# Refining a minibinder against an Ignavibacterium HD/PDEase protein

The target was an HD/PDEase domain-containing protein from Ignavibacterium, possibly a single domain of it, and the starting design was an 80-residue minibinder. All structures and binding effects described here were computed and would need experiments to confirm them.

Target sequence: MNQKLIKKSESYVKNILSERCPNNYRYHNYYHVQKVVEAAITISESEKVTDEEKEIIILACLFHDIGYIDICEGHEIKSCVYARNFLSKENYPEKRIQQIESCILATKIPQQPKNKLEMIVCDADLHHLGSDDFLEVGNNLRYEIEYSNKIHFTDEGWLEKTISFNKSHSYFTDYAKRIFGVKKNLNITELEKMLDSERQKFK

Starting design: MDPEKLEELIELTREMEENPENAEDYLEEIGELAEELGIDFERTYSYAKVVFGRSGDELENARSIAAYLRAAYEMIFEEQ

Here is the predicted structure of the unmutated complex.
Amino acid sequence: MNQKLIKKSESYVKNILSERCPNNYRYHNYYHVQKVVEAAITISESEKVTDEEKEIIILACLFHDIGYIDICEGHEIKSCVYARNFLSKENYPEKRIQQIESCILATKIPQQPKNKLEMIVCDADLHHLGSDDFLEVGNNLRYEIEYSNKIHFTDEGWLEKTISFNKSHSYFTDYAKRIFGVKKNLNITELEKMLDSERQKFK
Amino acid sequence: MDPEKLEELIELTREMEENPENAEDYLEEIGELAEELGIDFERTYSYAKVVFGRSGDELENARSIAAYLRAAYEMIFEEQ
Repeated sequence: MNQKLIKKSESYVKNILSERCPNNYRYHNYYHVQKVVEAAITISESEKVTDEEKEIIILACLFHDIGYIDICEGHEIKSCVYARNFLSKENYPEKRIQQIESCILATKIPQQPKNKLEMIVCDADLHHLGSDDFLEVGNNLRYEIEYSNKIHFTDEGWLEKTISFNKSHSYFTDYAKRIFGVKKNLNITELEKMLDSERQKFK
Repeated sequence: MDPEKLEELIELTREMEENPENAEDYLEEIGELAEELGIDFERTYSYAKVVFGRSGDELENARSIAAYLRAAYEMIFEEQ
């Protein structure tokens, strides 16, 4: 596994996001990228991928959100351009760059991964749905959406939207289904209790 | 590289995305201008077709190809 390239890529992505991330995005920032990479490493080890495959997964996760510096809608295509531009200058093999771009594109909602690498990257991208910090991450995303799009959700509306999204999503890898999936179901149950409580306030 | 022509190239990709039914005409203009600027249009376009050109929705394919080309040319603009 090319650790020098991975460190160089981490530094590049961190610098770009810290310098150019608009309005101090609370969700789409380098902290989020780090958490996705950590999840991807954990899933990759459980799924017993090769070192080459793990390198592709890590690089895809590092670059997957960099396009948010320029545009919210369609950021995955922009992320692919950033990844290709950087990795080509590092003389990374063309076939591996294509695999990285395929993984980045697979993260577009709704996620429809076509192979194991894409499944791992997709599950890593949405690992927070099955995490203990789910509600905190959700609050950060809500703030970012409301600020960026100049809209306001009611608490009921946000809960309904969040529940709908979580129920429409399923993890792809065996690891994510087993580990993240259990907590995700508990998180959905907690959201449903919060929604019921919110609706009772107006009766 | 001529920044006005590069901006024109980027604008053509935006117009293609907004008018995907006319994609073939836009791609001809984009290709001519890109080659004039020394940009390898054929390689970039061939790759974009492989990634985006396989769905049964020709208009959505054209939109995605246009978006990819625009992102690539915007990167060149930002780096000069």

The binder sat with its third and fourth helices against a largely helical face of the target. From helix 3, Y47 lay against target Q98 and E101, hydrogen bonding to the latter, while F52 touched target I77 and L105. From helix 4, Y68, A71 and M75 covered a strip formed by target I77, K78, V81, Y82 and N85. Binder E74, E78 and E79 made salt bridges to target K78, R20 and K89, respectively.

## Candidate 1: S64L

The predicted effect of S64L, in helix 4, was strongly positive. Serine and leucine both only grazed target I77, but leucine favors helices and may have suited this nonpolar neighbor better. Helix 3 also changed its contacts: binder Y47 left target Q98 and E101, while binder V50 met Q98 and V51 met E101 and L105. The gain may have come partly from this reseating. The candidate became the current lead.

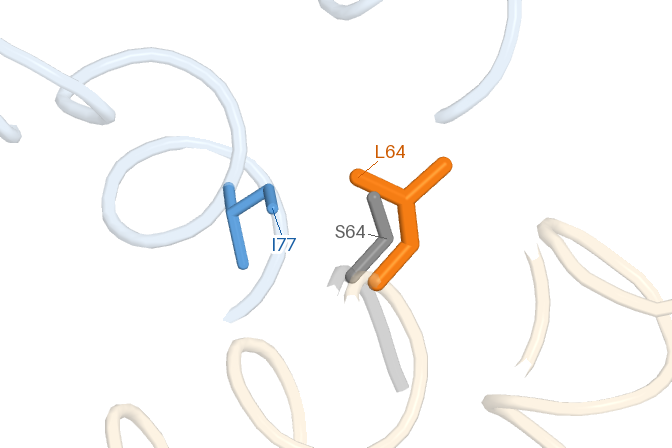
S64L beside target I77, with the old side chain in gray, the new one in orange and target residues in blue. The close-ups each come from a single predicted structure, whose polar contacts are dashed; the description keeps to bonds found in a majority of the models.

## Candidate 2: Y47P

Y47P, in helix 3, was predicted to boost binding. Tyrosine had rested on target R84 and E94, and proline kept only R84. Binder V51 traded target L105 for Q98 and binder F52 reached target C80, although binder E78 lost its links to target R20 and Y82. A compact, rigid residue may have let the helix settle more snugly. The edit joined S64L in the current lead.

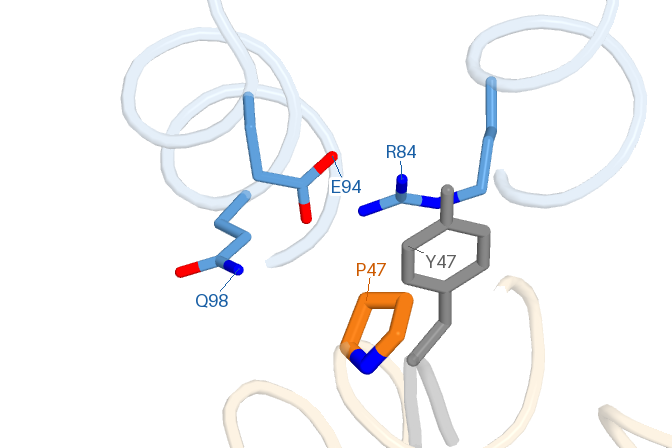
Y47P with target R84, E94 and Q98.

## Candidate 3: A71P

A71P, in helix 4, was computed to be unfavorable. Proline touched target K78 and V81 as alanine had, but binder A67 lost target I77, and new polar links from binder E79 to target N85 and K89 did not compensate. Proline cannot donate a backbone hydrogen bond, so it probably strained this helix. The edit was dropped.

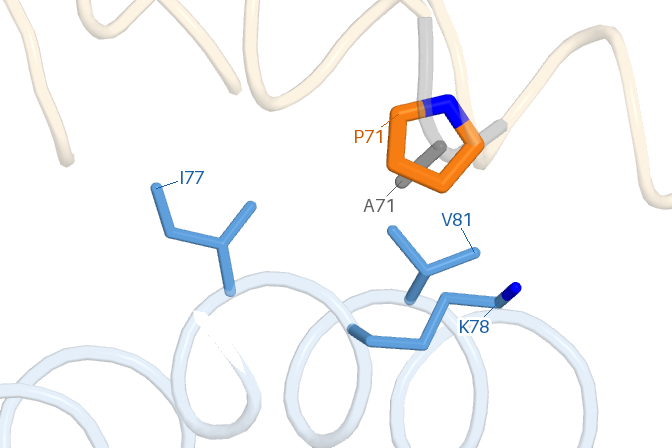
A71P with target I77, K78 and V81.

## Candidate 4: F52I

F52I, in helix 3, left predicted binding about the same. Phenylalanine had nestled against target C80 and L105, whereas isoleucine only brushed I77 and L105. Binder L64 took over from A67 against target I77. An aromatic ring seemed dispensable here, but the current lead kept F52.

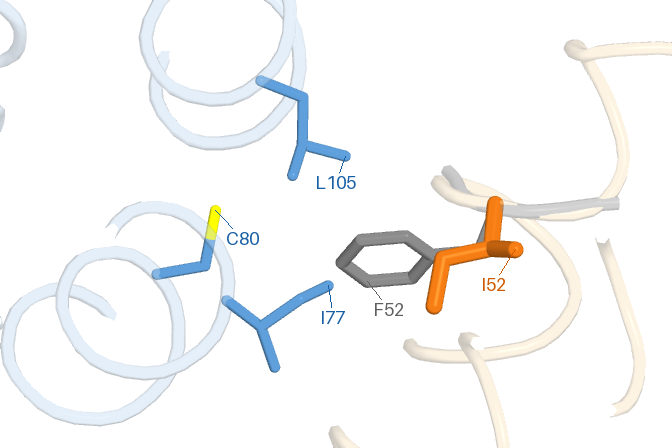
F52I with target I77, C80 and L105.

## Candidate 5: P47E

With P47E in helix 3, the design was expected to be a much weaker binder. Glutamate kept the contact with target R84 and added a salt bridge to it, but also came close to the negative charge of target E94. Binder Y68 lost its hydrogen bond to target E101, while binder E78 regained target R20. Repulsion and the loss of proline's rigidity may have outweighed the new ion pairs, and P47 stayed.

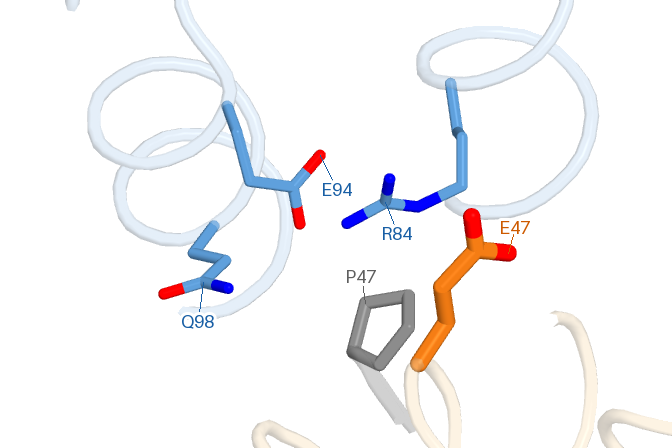
P47E with target R84, E94 and Q98.

## Candidate 6: F52W

F52W, in helix 3, was predicted to diminish binding sharply. Tryptophan held on to target L105 but lost phenylalanine's contact with C80. Since the smaller isoleucine had been tolerated, excess bulk was a plausible cause. The current lead was unchanged.

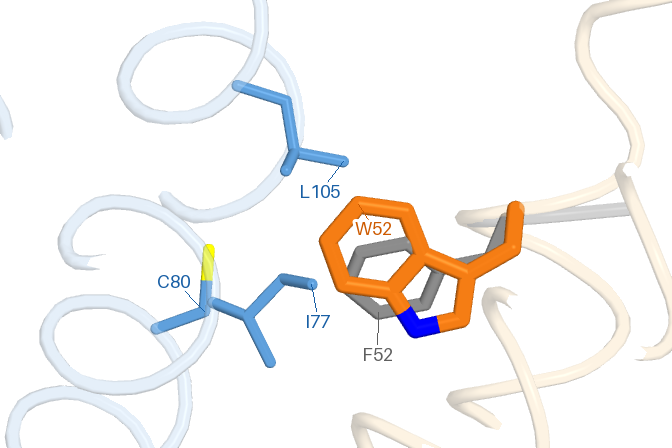
F52W with target I77, C80 and L105.

## Candidate 7: R54Q

The computed effect of R54Q, in a binder loop, was roughly neutral. Arginine had formed a salt bridge with target E118 while lying near the like-charged K114, and glutamine made no lasting contact. Losing an attraction and a repulsion together may have evened out. R54 was retained.

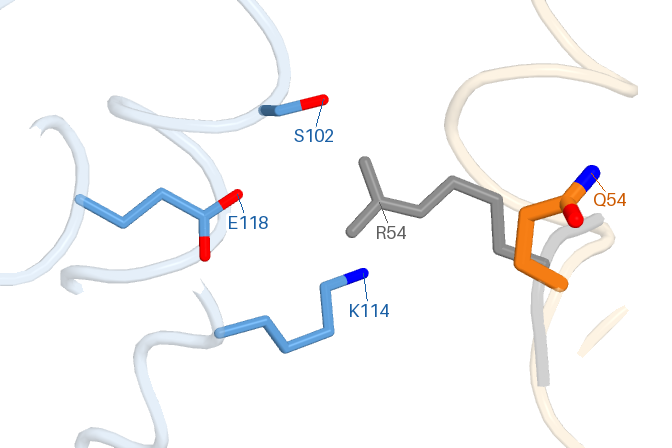
R54Q with target S102, K114 and E118.

## Candidate 8: V50T

V50T, in helix 3, had a negative predicted effect. Threonine lay against target Q98 just as valine had, but binder F52 lost target C80 and binder A67 lost target I77. The two side chains have similar shapes, so the new hydroxyl may have been less welcome than the methyl it replaced. The edit was not kept.

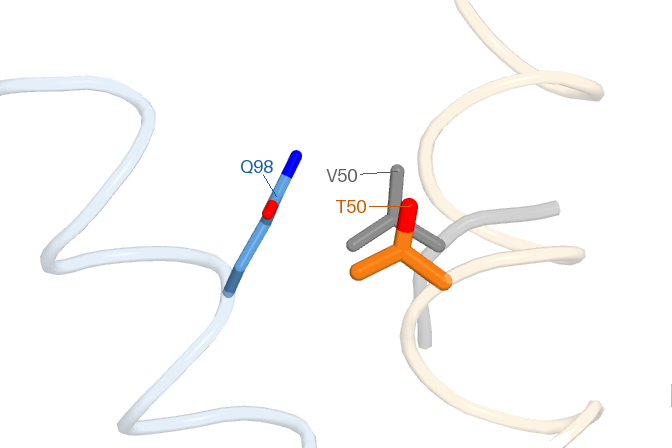
V50T with target Q98.

## Candidate 9: R54E

Reversing the loop's charge with R54E was computed to be unfavorable. Glutamate gave up the salt bridge to target E118 and formed no stable pair with K114. Binder F52 also lost target C80, although binder E79 paired with target K89. Neutral glutamine had cost little, which suggested that the negative charge was the problem, perhaps because of nearby E118. The current lead stood.

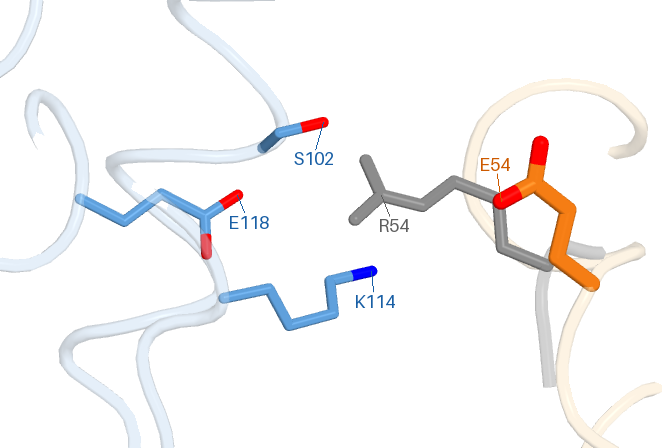
R54E with target S102, K114 and E118.

## Candidate 10: E74R

E74R, in helix 4, was predicted to diminish binding. Glutamate had paired with target K78, whereas arginine, positive like the lysine, found no steady partner. Binder A71 also lost K78, and binder Y68 lost its hydrogen bond to target E101. Binder E79 gained links to target N85 and K89, but these apparently could not make up the difference. E74 stayed.

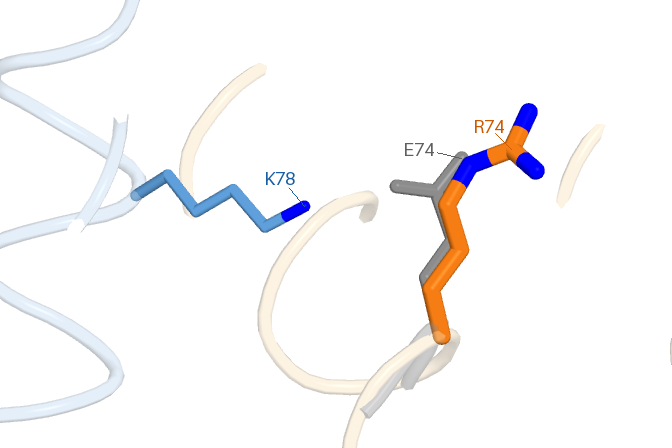
E74R with target K78.

## Candidate 11: E79Y

The predicted effect of E79Y, in helix 4, was strongly negative. Glutamate had only skimmed target N85 and K89, and tyrosine made no persistent contact. Losing a negative charge near K89 may have mattered, but these contacts did not explain so large a drop. The edit was discarded.

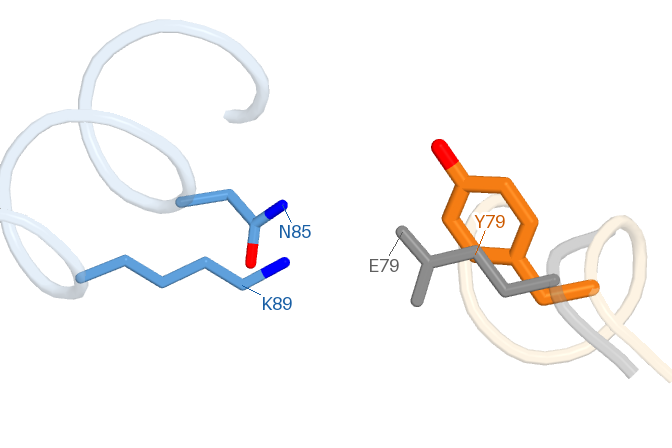
E79Y with target N85 and K89.

## Candidate 12: A71V

A71V, in helix 4, gave what was expected to be a weaker binder. Valine still touched target K78 and V81, but binder A67 lost target I77 and binder E74 lost its salt bridge to K78. Together with the proline result, this suggested a tight spot best filled by a small, helix-friendly residue. Alanine remained.

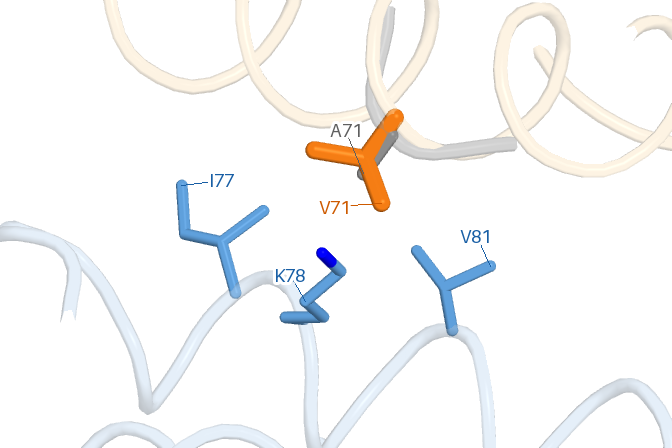
A71V with target I77, K78 and V81.

## Candidate 13: M75F

M75F, in helix 4, was computed to be favorable. Phenylalanine met the same target residues as methionine, V81, Y82 and N85, although binder A67 lost target I77. A broad, rigid ring probably covered this patch better than a flexible chain, particularly beside the aromatic Y82. The edit was carried into the current lead.

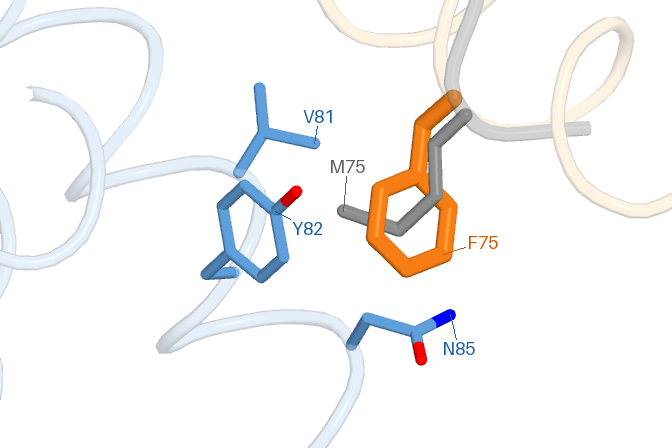
M75F with target V81, Y82 and N85.

## Candidate 14: A72S

A72S, in helix 4, made little difference to predicted binding. Both side chains only brushed target V81, so the added hydroxyl apparently had little to gain or disturb. The current lead kept alanine.

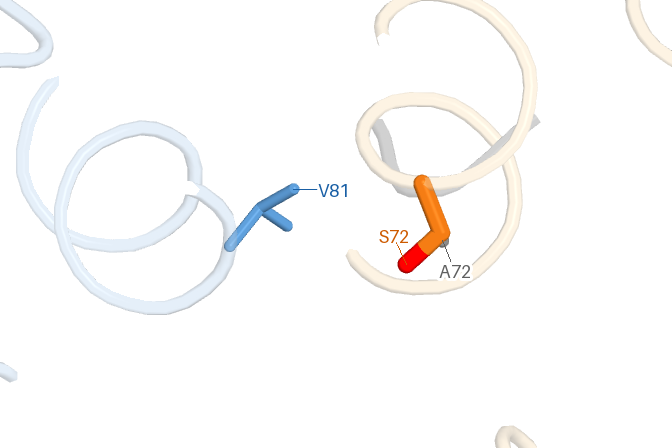
A72S with target V81.

## Candidate 15: V50P and A72S

Combining V50P in helix 3 with A72S in helix 4 gave what was expected to be a stronger binder. Proline touched target Q98 more lightly than valine had, serine still grazed target V81, and binder R54 lost a hydrogen bond to target S102. Because A72S alone had been neutral, the gain pointed to V50P. The contacts did not explain it, though proline may have steadied a useful backbone shape. Both edits entered the current lead.

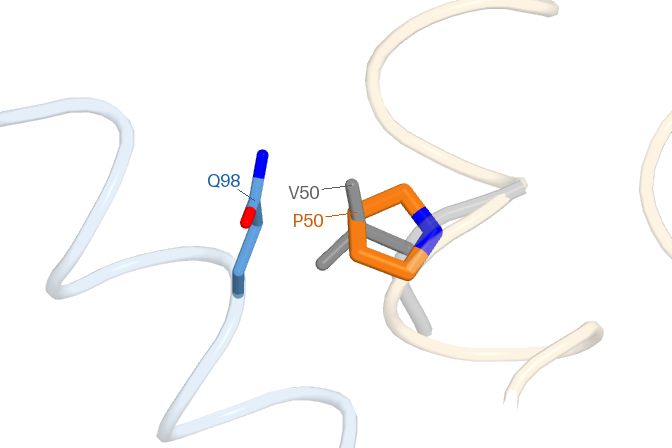
V50P with target Q98.

## Candidate 16: L64V

For L64V, in helix 4, the predicted effect was negative. Valine, like leucine, made only glancing contact with target I77, so the contacts offered no explanation. Leucine had now outperformed both serine and valine, perhaps through its longer reach or its greater preference for helices. L64 was kept.

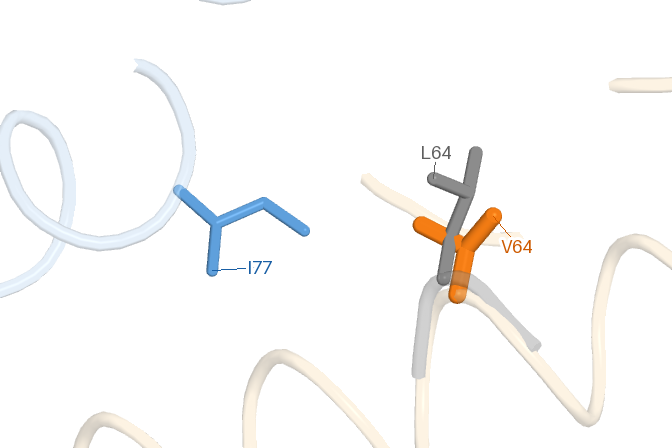
L64V with target I77.

## Candidate 17: R54A and E74R

R54A in the loop and E74R in helix 4 were together predicted to diminish binding. Alanine lost arginine's contact with target K114 and its salt bridge to target E118, while R74 again could not replace the pairing with target K78. E74R had been unfavorable alone, so the role of R54A remained uncertain. Neither edit was adopted.

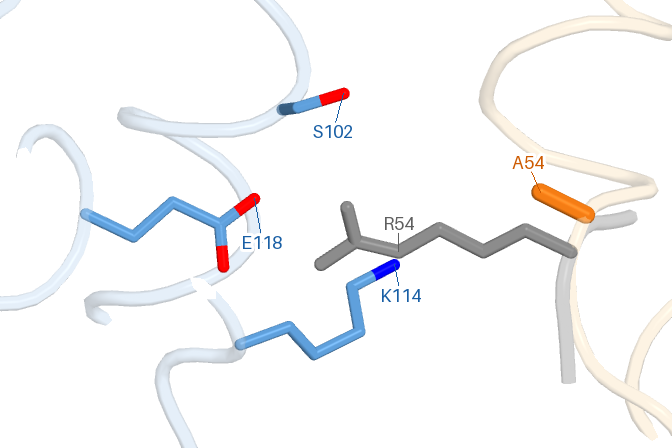
R54A with target S102, K114 and E118.

## Candidate 18: P50I and F52W

The pair P50I and F52W, both in helix 3, was computed to be highly unfavorable. Isoleucine pressed more closely on target Q98 than proline had, and tryptophan touched target I77 as well as C80 and L105. The added contact thus brought no predicted gain. Tryptophan's bulk was again a suspect, but the two effects could not be separated. The current lead stood.

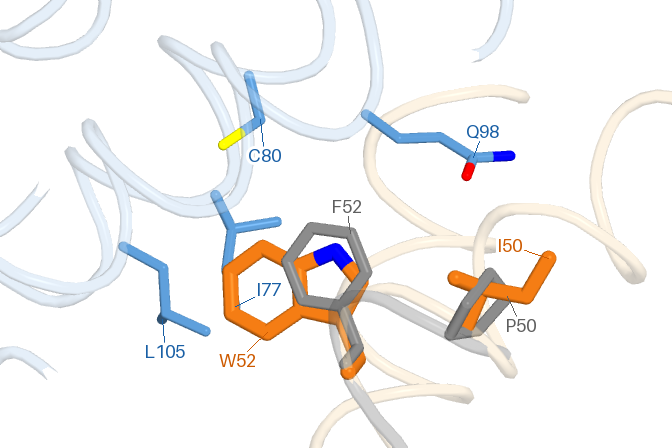
F52W and P50I with target I77, C80, Q98 and L105.

## The final design

The best design overall was candidate 15, carrying Y47P, V50P, S64L, A72S and M75F. It was expected to be a much stronger binder than the start, and its interface was modelled with confidence.

Final design: MDPEKLEELIELTREMEENPENAEDYLEEIGELAEELGIDFERTYSPAKPVFGRSGDELENARLIAAYLRASYEFIFEEQ

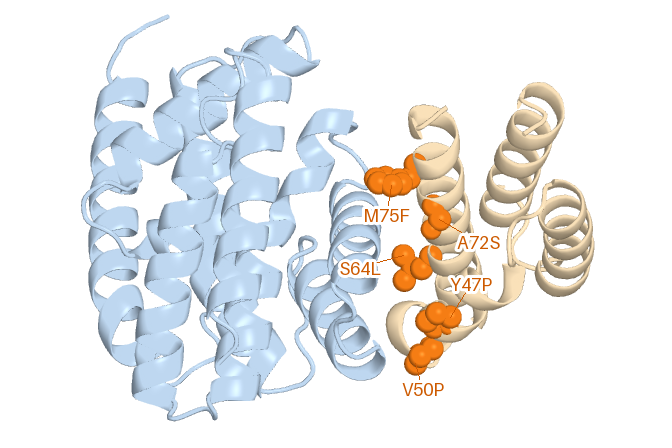
The final complex, with the target in pale blue, the binder in pale orange and side chains that differ from the start as orange spheres.

## What this target wants from a binder

Along helix 4, the predictions favored leucine at 64 near target I77, a small alanine at 71 against target K78, and phenylalanine at 75 over target V81, Y82 and N85. Glutamate was preferred at 74, where it paired with target K78. Binder Y68, never edited, covered target I77 and V81 and hydrogen bonded to R84 and E101.

In helix 3, the predictions favored proline at 47, against target R84 and E94, and at 50, near target Q98. Binder V51, also unedited, rested on target Q98 and E101. Position 52, facing target C80 and L105, suited a moderately sized hydrophobic residue, either phenylalanine or isoleucine. Loop position 54 accepted arginine or glutamine, and position 72 alanine or serine.

The predictions argued against glutamate at 47 or 54, threonine at 50, tryptophan at 52, serine or valine at 64, proline or valine at 71, arginine at 74 and tyrosine at 79. Overall, they favored side chains sized to their site and charges suited to all their target neighbors.